# Tuning a minibinder against a 2Fe-2S ferredoxin-type protein

The target was a 2Fe-2S ferredoxin-type domain-containing protein from Pseudomonadota.

Target sequence: MPRIKFVEHDGTVHEVDVDSGSSLMKAAIDNLVPGIDADCGGECSCATCHVVLTDDWFKRLGSPVDREEEMLDMNPERRDTSRLSCQIRISEELEGIEVLLPEFQF

Starting binder: NKEKKILKKILKFLKKEDQKVKKIMRKIFMFVAANPEKLSKKEKKIIKNILRILYIIRRFLSRKRKKVKKMLQ

Modelled complex:
Amino acid sequence: MPRIKFVEHDGTVHEVDVDSGSSLMKAAIDNLVPGIDADCGGECSCATCHVVLTDDWFKRLGSPVDREEEMLDMNPERRDTSRLSCQIRISEELEGIEVLLPEFQF
Amino acid sequence: NKEKKILKKILKFLKKEDQKVKKIMRKIFMFVAANPEKLSKKEKKIIKNILRILYIIRRFLSRKRKKVKKMLQ
């Protein structure tokens, strides 16, 4: 079970161990991490699942494409290493990932 | 005291206004997510500018709320 670190803007850390197969967004919601909601019913609705990755993890996971890129482009808080957490599937390769939460969540 | 009571009313007002702006931004994101093929490049640019303006308003409200909270300490 990979261990995931959700880090709030103020530095508060939420460490969770989750089974592979679910999304990063679902892991945050199931573990009551503040600032991530499940508003998209199977569609990419980036309003509440925006996260920022470290440079290393962004390179490993790759850049957003297609609809994810379009929705991130609309977000005024987008950073160079932004992703939508609903588009990141949890696998053993994510062990130790740091997931940063932006200051303003919609 | 009277001053502290007024500051609490101002804080409640600023929080209420921020929530109004947040709801508008959320509706816009949901509309774009539901209708990606129905929007032209020009329409997407207009929406992006609107979201940027709303974001600036939220930052302003956040700064004012922080200032009022400091006064209440």

Every structure and outcome here was computed, and none was measured in an experiment.

## The helix faces along the target's M71 to P76 stretch

In step 1, incorporating A33K was predicted to reduce affinity. The binder's A33, on helix 1, had nestled against the target's S45 and M71, and with lysine there the complex could not be modelled reliably. A long, charged side chain probably did not fit a space suited to a methyl group. The starting design remained the baseline.

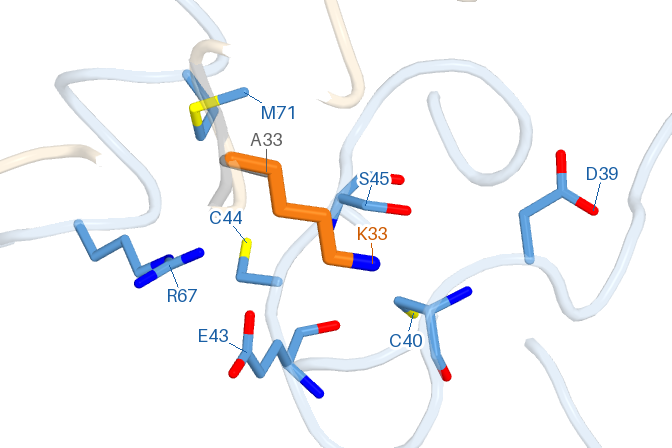
A33K overlaid on the baseline pose near the target's S45, R67 and M71, with the old side chain in gray, the new one in orange and target residues in blue. Each close-up shows one of several predicted models, with close polar atoms joined by dashes; a bond that most other predictions lack is treated as absent in the text.

Versus the baseline, the Y55L variant of step 2 was predicted to be an equally good binder. On helix 2, leucine kept tyrosine's contacts with the target's P76, E77 and F104 and also reached F106, so an aromatic ring seemed optional. Elsewhere, the binder's L51 and R52 gained contact with the target's P76, while the binder's K48 lost its salt bridge to the target's D73. The gains and losses may have cancelled, and Y55 stayed.

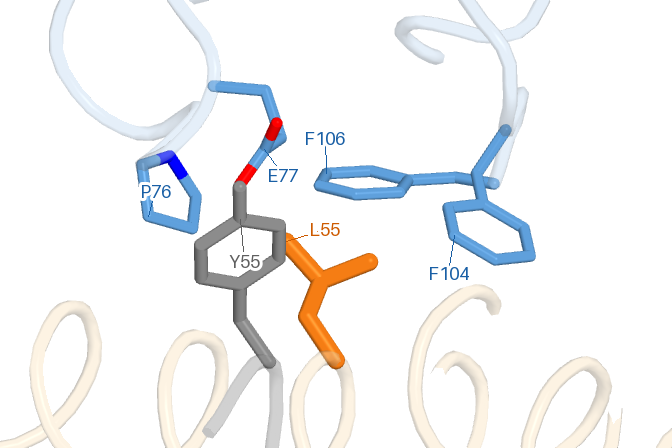
Y55L beside the target's P76, E77, F104 and F106.

The binder bearing K48S, in step 3, was expected to stick to the target less well than the baseline. K48, on helix 2, had lain against the target's D73 and M74 and paired its charge with D73. The serine variant had no dependable placement. Because step 2 had tolerated losing the salt bridge, lysine's packing against M74 may have mattered as well as its charge. K48 was retained.

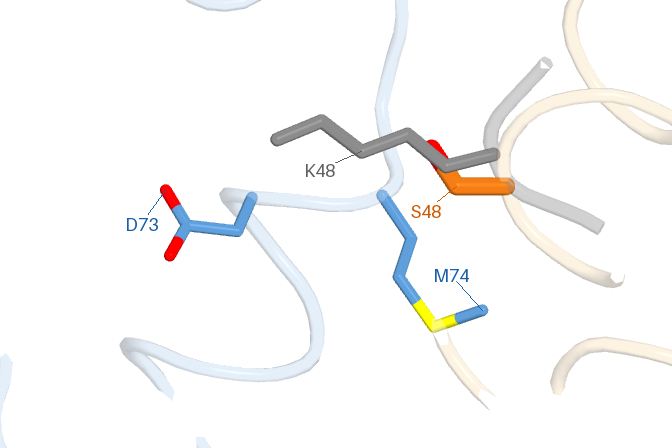
K48S beside the target's D73 and M74.

In step 4, incorporating F29M/L51I/R58V/R59K was predicted to leave affinity about the same. The binder's F29 had spanned the target's C46, A47, M71, M74 and F106, whereas methionine reached only M71 and M74. On helix 2, I51 still met the target's M74, K59 still met F104, and V58 gave up a marginal contact with the C-terminal tail. New interactions, including a hydrogen bond from the binder's Y55 to the target's E77, may have compensated. The set was not adopted.

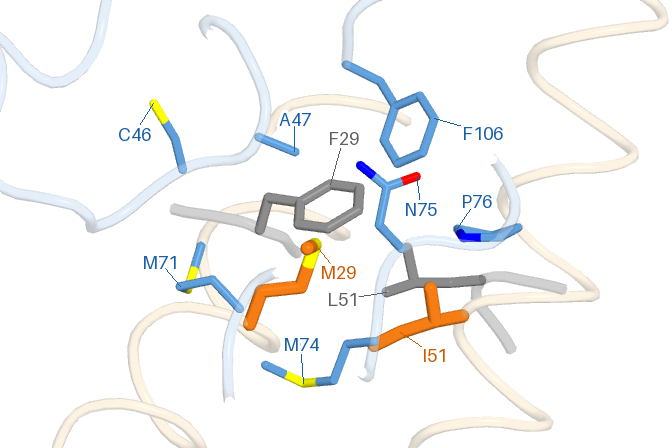
F29M and L51I with the target's C46, A47, M71, M74, P76 and F106.

## Around the target's D39, P76 and F106

Versus the baseline, the R26Q variant of step 5 was predicted to be the weaker binder. R26, on helix 1, had formed salt bridges with the target's D37 and D39, and with glutamine the binder's position became uncertain. A neutral, polar side chain presumably gave up the charge pairing without offering much in exchange. R26 stayed.

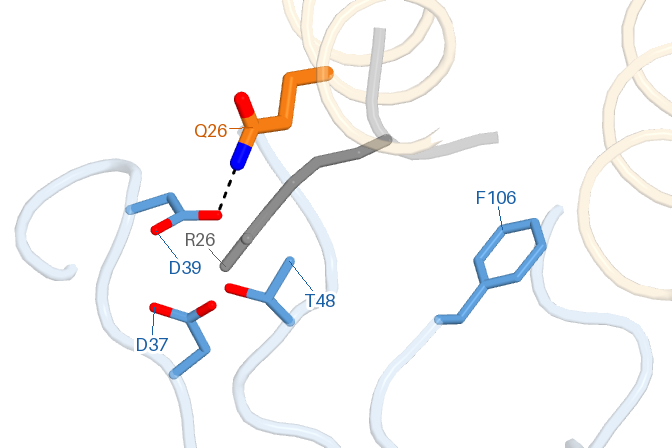
R26Q near the target's D37, D39, T48 and F106.

The binder bearing L51V, in step 6, was expected to hold the target about as well as the baseline. The shorter side chain touched the target's P76 instead of M74, and the binder's I47 also lost M74. Meanwhile, the binder's Y55 and R59 gained a hydrogen bond and a salt bridge, respectively, to the target's E77. Position 51 appeared to accept several aliphatic shapes, and leucine was kept.

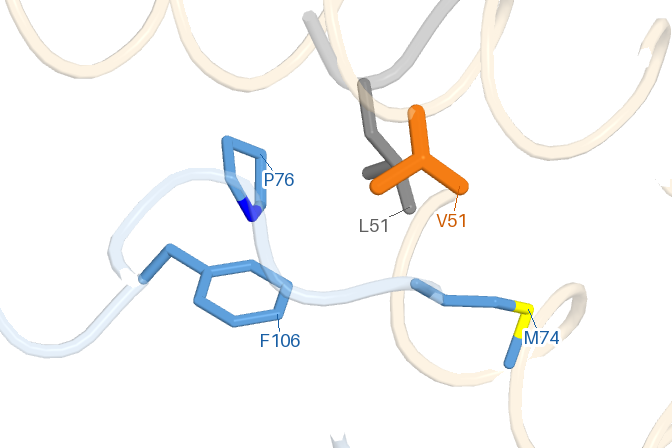
L51V with the target's M74, P76 and F106.

In step 7, incorporating K22A was predicted to boost affinity. Both lysine and alanine at this helix 1 position touched the target's F106, so the contacts did not explain the gain. Alanine favors helices, and it may have spared the interface a flexible, charged side chain beside a hydrophobic ring. K22A entered the baseline.

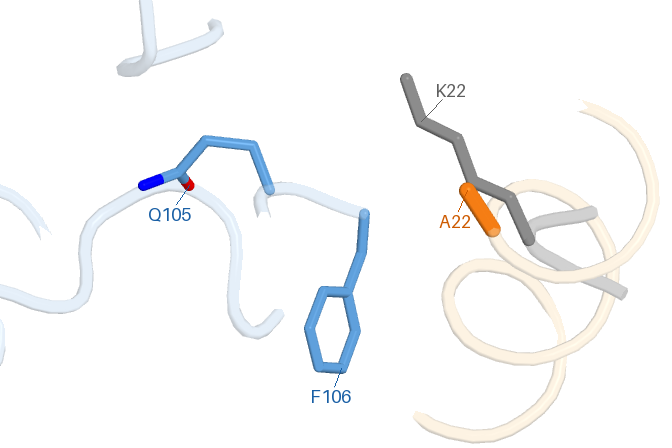
K22A beside the target's Q105 and F106.

Versus that baseline, the R26E variant of step 8 was predicted to be a much weaker binder. Arginine had paired with the target's D39 and rested against F106, but the glutamate variant yielded no trustworthy arrangement. Placing a negative charge near the target's D37 and D39 likely turned attraction into repulsion, consistent with a heavier penalty than glutamine's. The mutation was dropped.

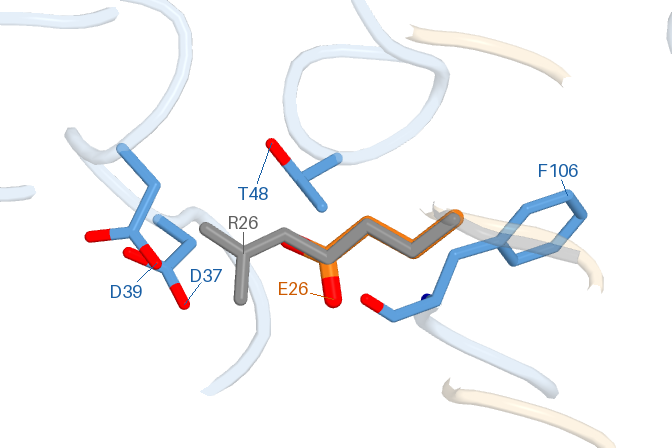
R26E overlaid on the baseline pose near the target's D37, D39, T48 and F106.

## The two ends of the helix 1 contact surface

The binder bearing P36L, in step 9, was expected to stick to the target far better than the baseline. Proline had only grazed the target's E70, while leucine lay across R67, E70 and M71. The binder's E37 also gained a salt bridge to the target's R67, and the binder's K48 gained a hydrogen bond to the backbone of the target's D73. Leucine probably covered more nonpolar surface, and removing proline may have relaxed the local backbone. P36L joined K22A in the baseline.

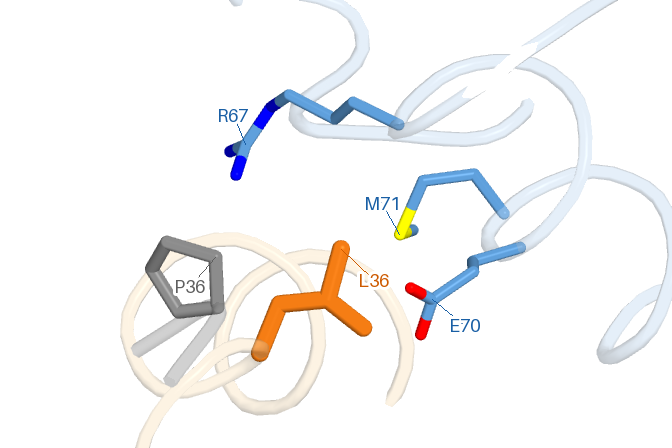
P36L against the target's R67, E70 and M71.

In step 10, incorporating L36I was predicted to make little difference to affinity. Isoleucine touched only the target's E70, and the salt bridge from the binder's E37 to the target's R67 disappeared. Those lost contacts cost little, suggesting that the gain in step 9 owed much to replacing proline with an aliphatic residue, whatever its exact reach. L36 stayed.

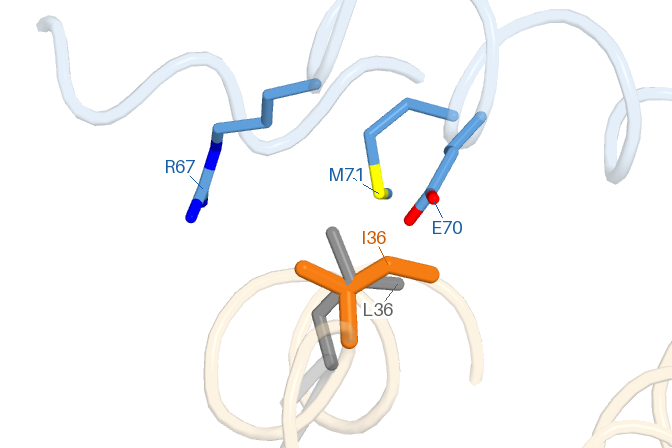
L36I with the target's R67, E70 and M71.

Versus the baseline, the A22K/I24K/E37D/R63K variant of step 11 was predicted to be the weaker binder. Lysine at position 22 leaned on the target's F106, which alanine only brushed in this baseline. Shortening the binder's E37 to aspartate removed its salt bridge to the target's R67. Positions 24 and 63 had no stable target contact before or after. Reversing the favorable K22A was a plausible cause, though no mutation was isolated here. The baseline stood.

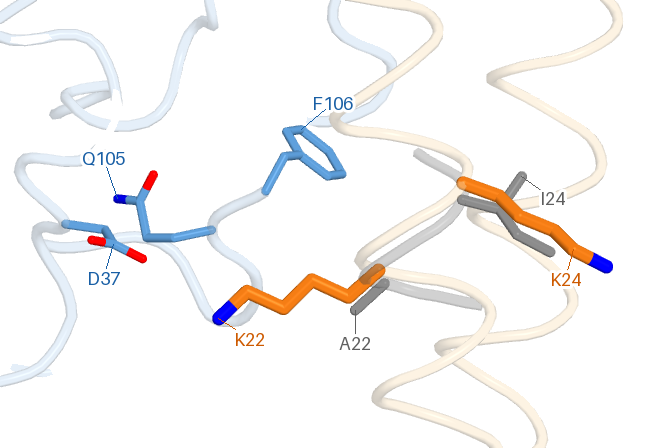
A22K and I24K, shown with the target's D37, Q105 and F106.

The binder bearing E17L/A22K/E37D/R52K, in step 12, was expected to grip the target less well than the baseline. Position 17 stayed clear of the target, and position 52 only skimmed its P76 with either side chain. Again, the binder's K22 met the target's F106 and the binder's D37 made no salt bridge. The recurring A22K/E37D pair was thus the likeliest cause, with step 7 pointing toward A22K and step 10 showing that the bridge could be spared. None of these mutations was kept.

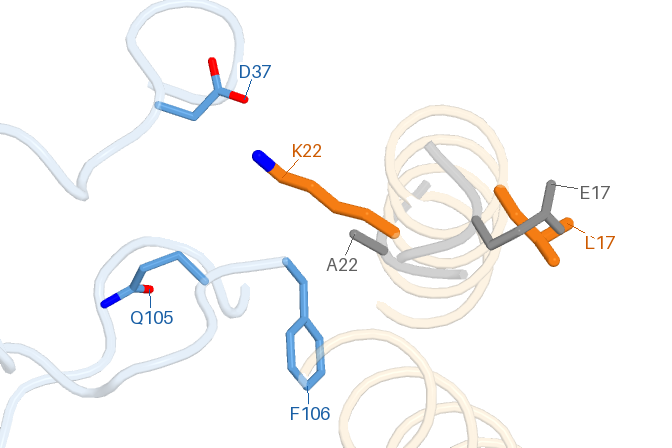
A22K and E17L, shown with the target's D37, Q105 and F106.

## The hydrophobic surface from the target's M74 to F104 and F106

In step 13, incorporating M25R/L51K/Y55H/R59Q was predicted to reduce affinity sharply. In the baseline, the binder's M25 had touched the target's F106, L51 had touched M74, Y55 had covered P76, E77 and F104, and R59 had rested on F104. The variant could not be placed with any certainty. Putting charged or more polar groups against this largely nonpolar surface was probably costly, although the blame could not be divided among the mutations. The set was discarded.

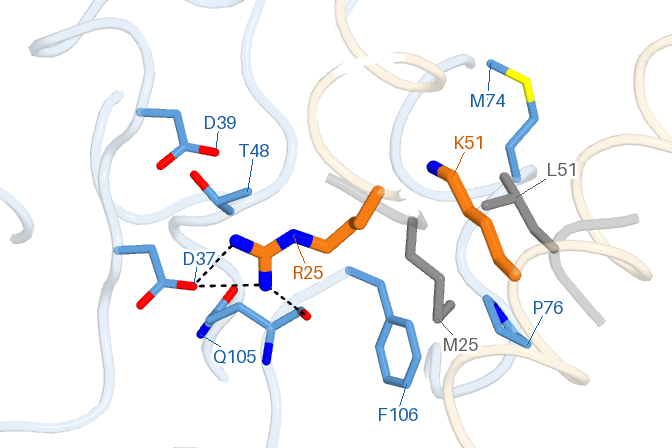
M25R and L51K among the target's D37, D39, M74, P76 and F106.

Versus the baseline, the R26M/Y55F/R59Q/R65M variant of step 14 was predicted to be the stronger binder. Position 26 gave up its salt bridges to the target's D37 and D39 and a hydrogen bond to the F106 backbone, and methionine instead settled against C46, T48 and F106. The binder's F55 and Q59 kept their predecessors' contacts, position 65 stayed out of the interface, and M25 shifted from the target's F106 to P76.

Nonpolar packing at position 26 may have replaced charge pairing in a way that glutamine and glutamate could not. Still, no single mutation could be credited. The presence of R59Q here also suggested that it had not been the main problem in step 13. All four mutations entered the baseline.

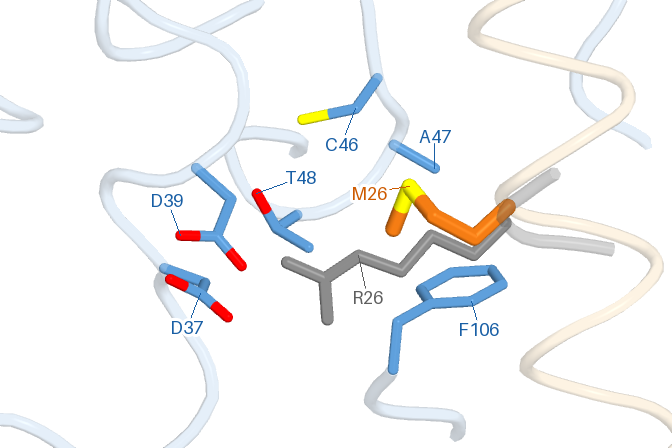
R26M among the target's D37, D39, C46, T48 and F106.

The binder bearing V32W, in step 15, was expected to stick to the target far worse than the baseline. Tryptophan on helix 1 touched the target's M71 and M74, just as valine had. However, the binder's M26 lost the target's C46, F29 lost N75, and L36 lost R67. Despite new contacts elsewhere, the bulky ring seemed to have nudged helix 1 out of its close fit. V32 was retained.

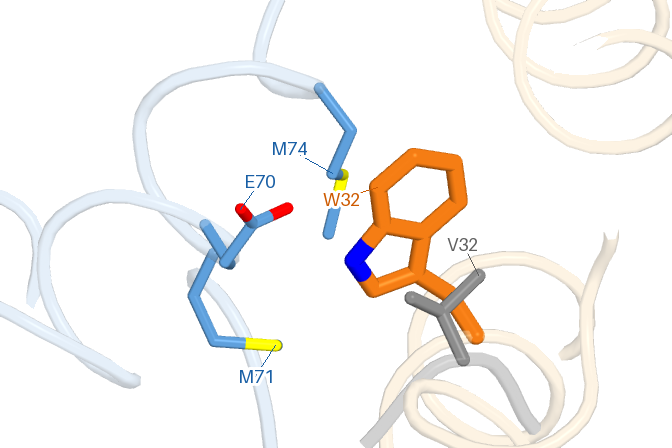
V32W against the target's E70, M71 and M74.

In step 16, incorporating Q59D was predicted to lower affinity greatly. The binder's Q59 had lain against the target's F104, as arginine and lysine had earlier, while the aspartate variant gave no convincing complex. Aspartate is short, favors helices less and carries a negative charge, all plausible drawbacks beside an aromatic ring and the target's nearby acidic residues. Q59 stayed.

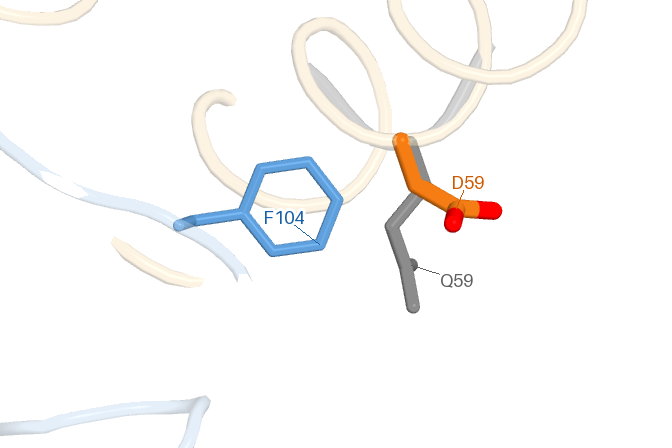
Q59D overlaid on the baseline pose beside the target's F104.

## What this target wants from a binder

The best design was the one from step 14, carrying K22A/R26M/P36L/Y55F/R59Q/R65M. Its interface was modelled with confidence, and it was predicted to bind far better than the starting design.

Final binder: NKEKKILKKILKFLKKEDQKVAKIMMKIFMFVAANLEKLSKKEKKIIKNILRILFIIRQFLSRKMKKVKKMLQ

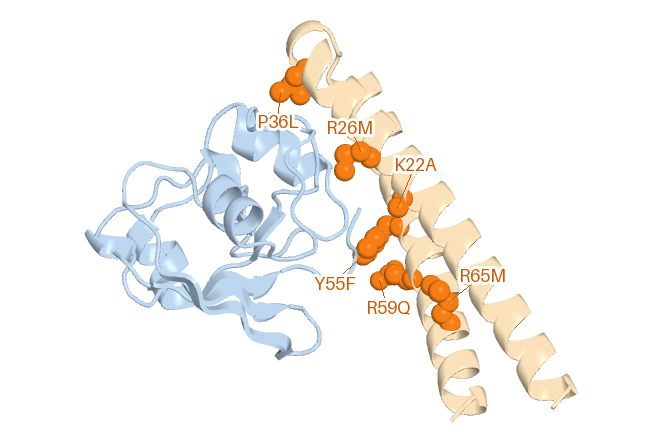
The whole final complex, with the target in pale blue, the binder in pale orange and side chains that differ from the start as orange spheres.

The predictions favored a closely fitted hydrophobic center over the target's M71 and M74, supplied by the binder's F29, V32, A33, L36, I47 and L51. Positions 32 and 33 did well with small side chains, position 36 with leucine or isoleucine, and position 51 with leucine, isoleucine or valine. Toward the target's P76 and C-terminal tail, they favored alanine at binder position 22, methionine at 25, an aromatic residue or leucine at 55, and a longer, non-acidic side chain at 59. Position 26 worked with arginine for charge pairing or, in the best combination, methionine for packing.

Around that center, the binder's K44, K48 and K66 paired with the target's E70, D73 and E103, though only K48 was tested. The predictions argued against tryptophan at 32, lysine at 22 or 33, proline at 36, serine at 48 and glutamine at 26. They most strongly disfavored crowding the center, lining the hydrophobic face with charged or polar groups, and placing acidic side chains at 26 or 59.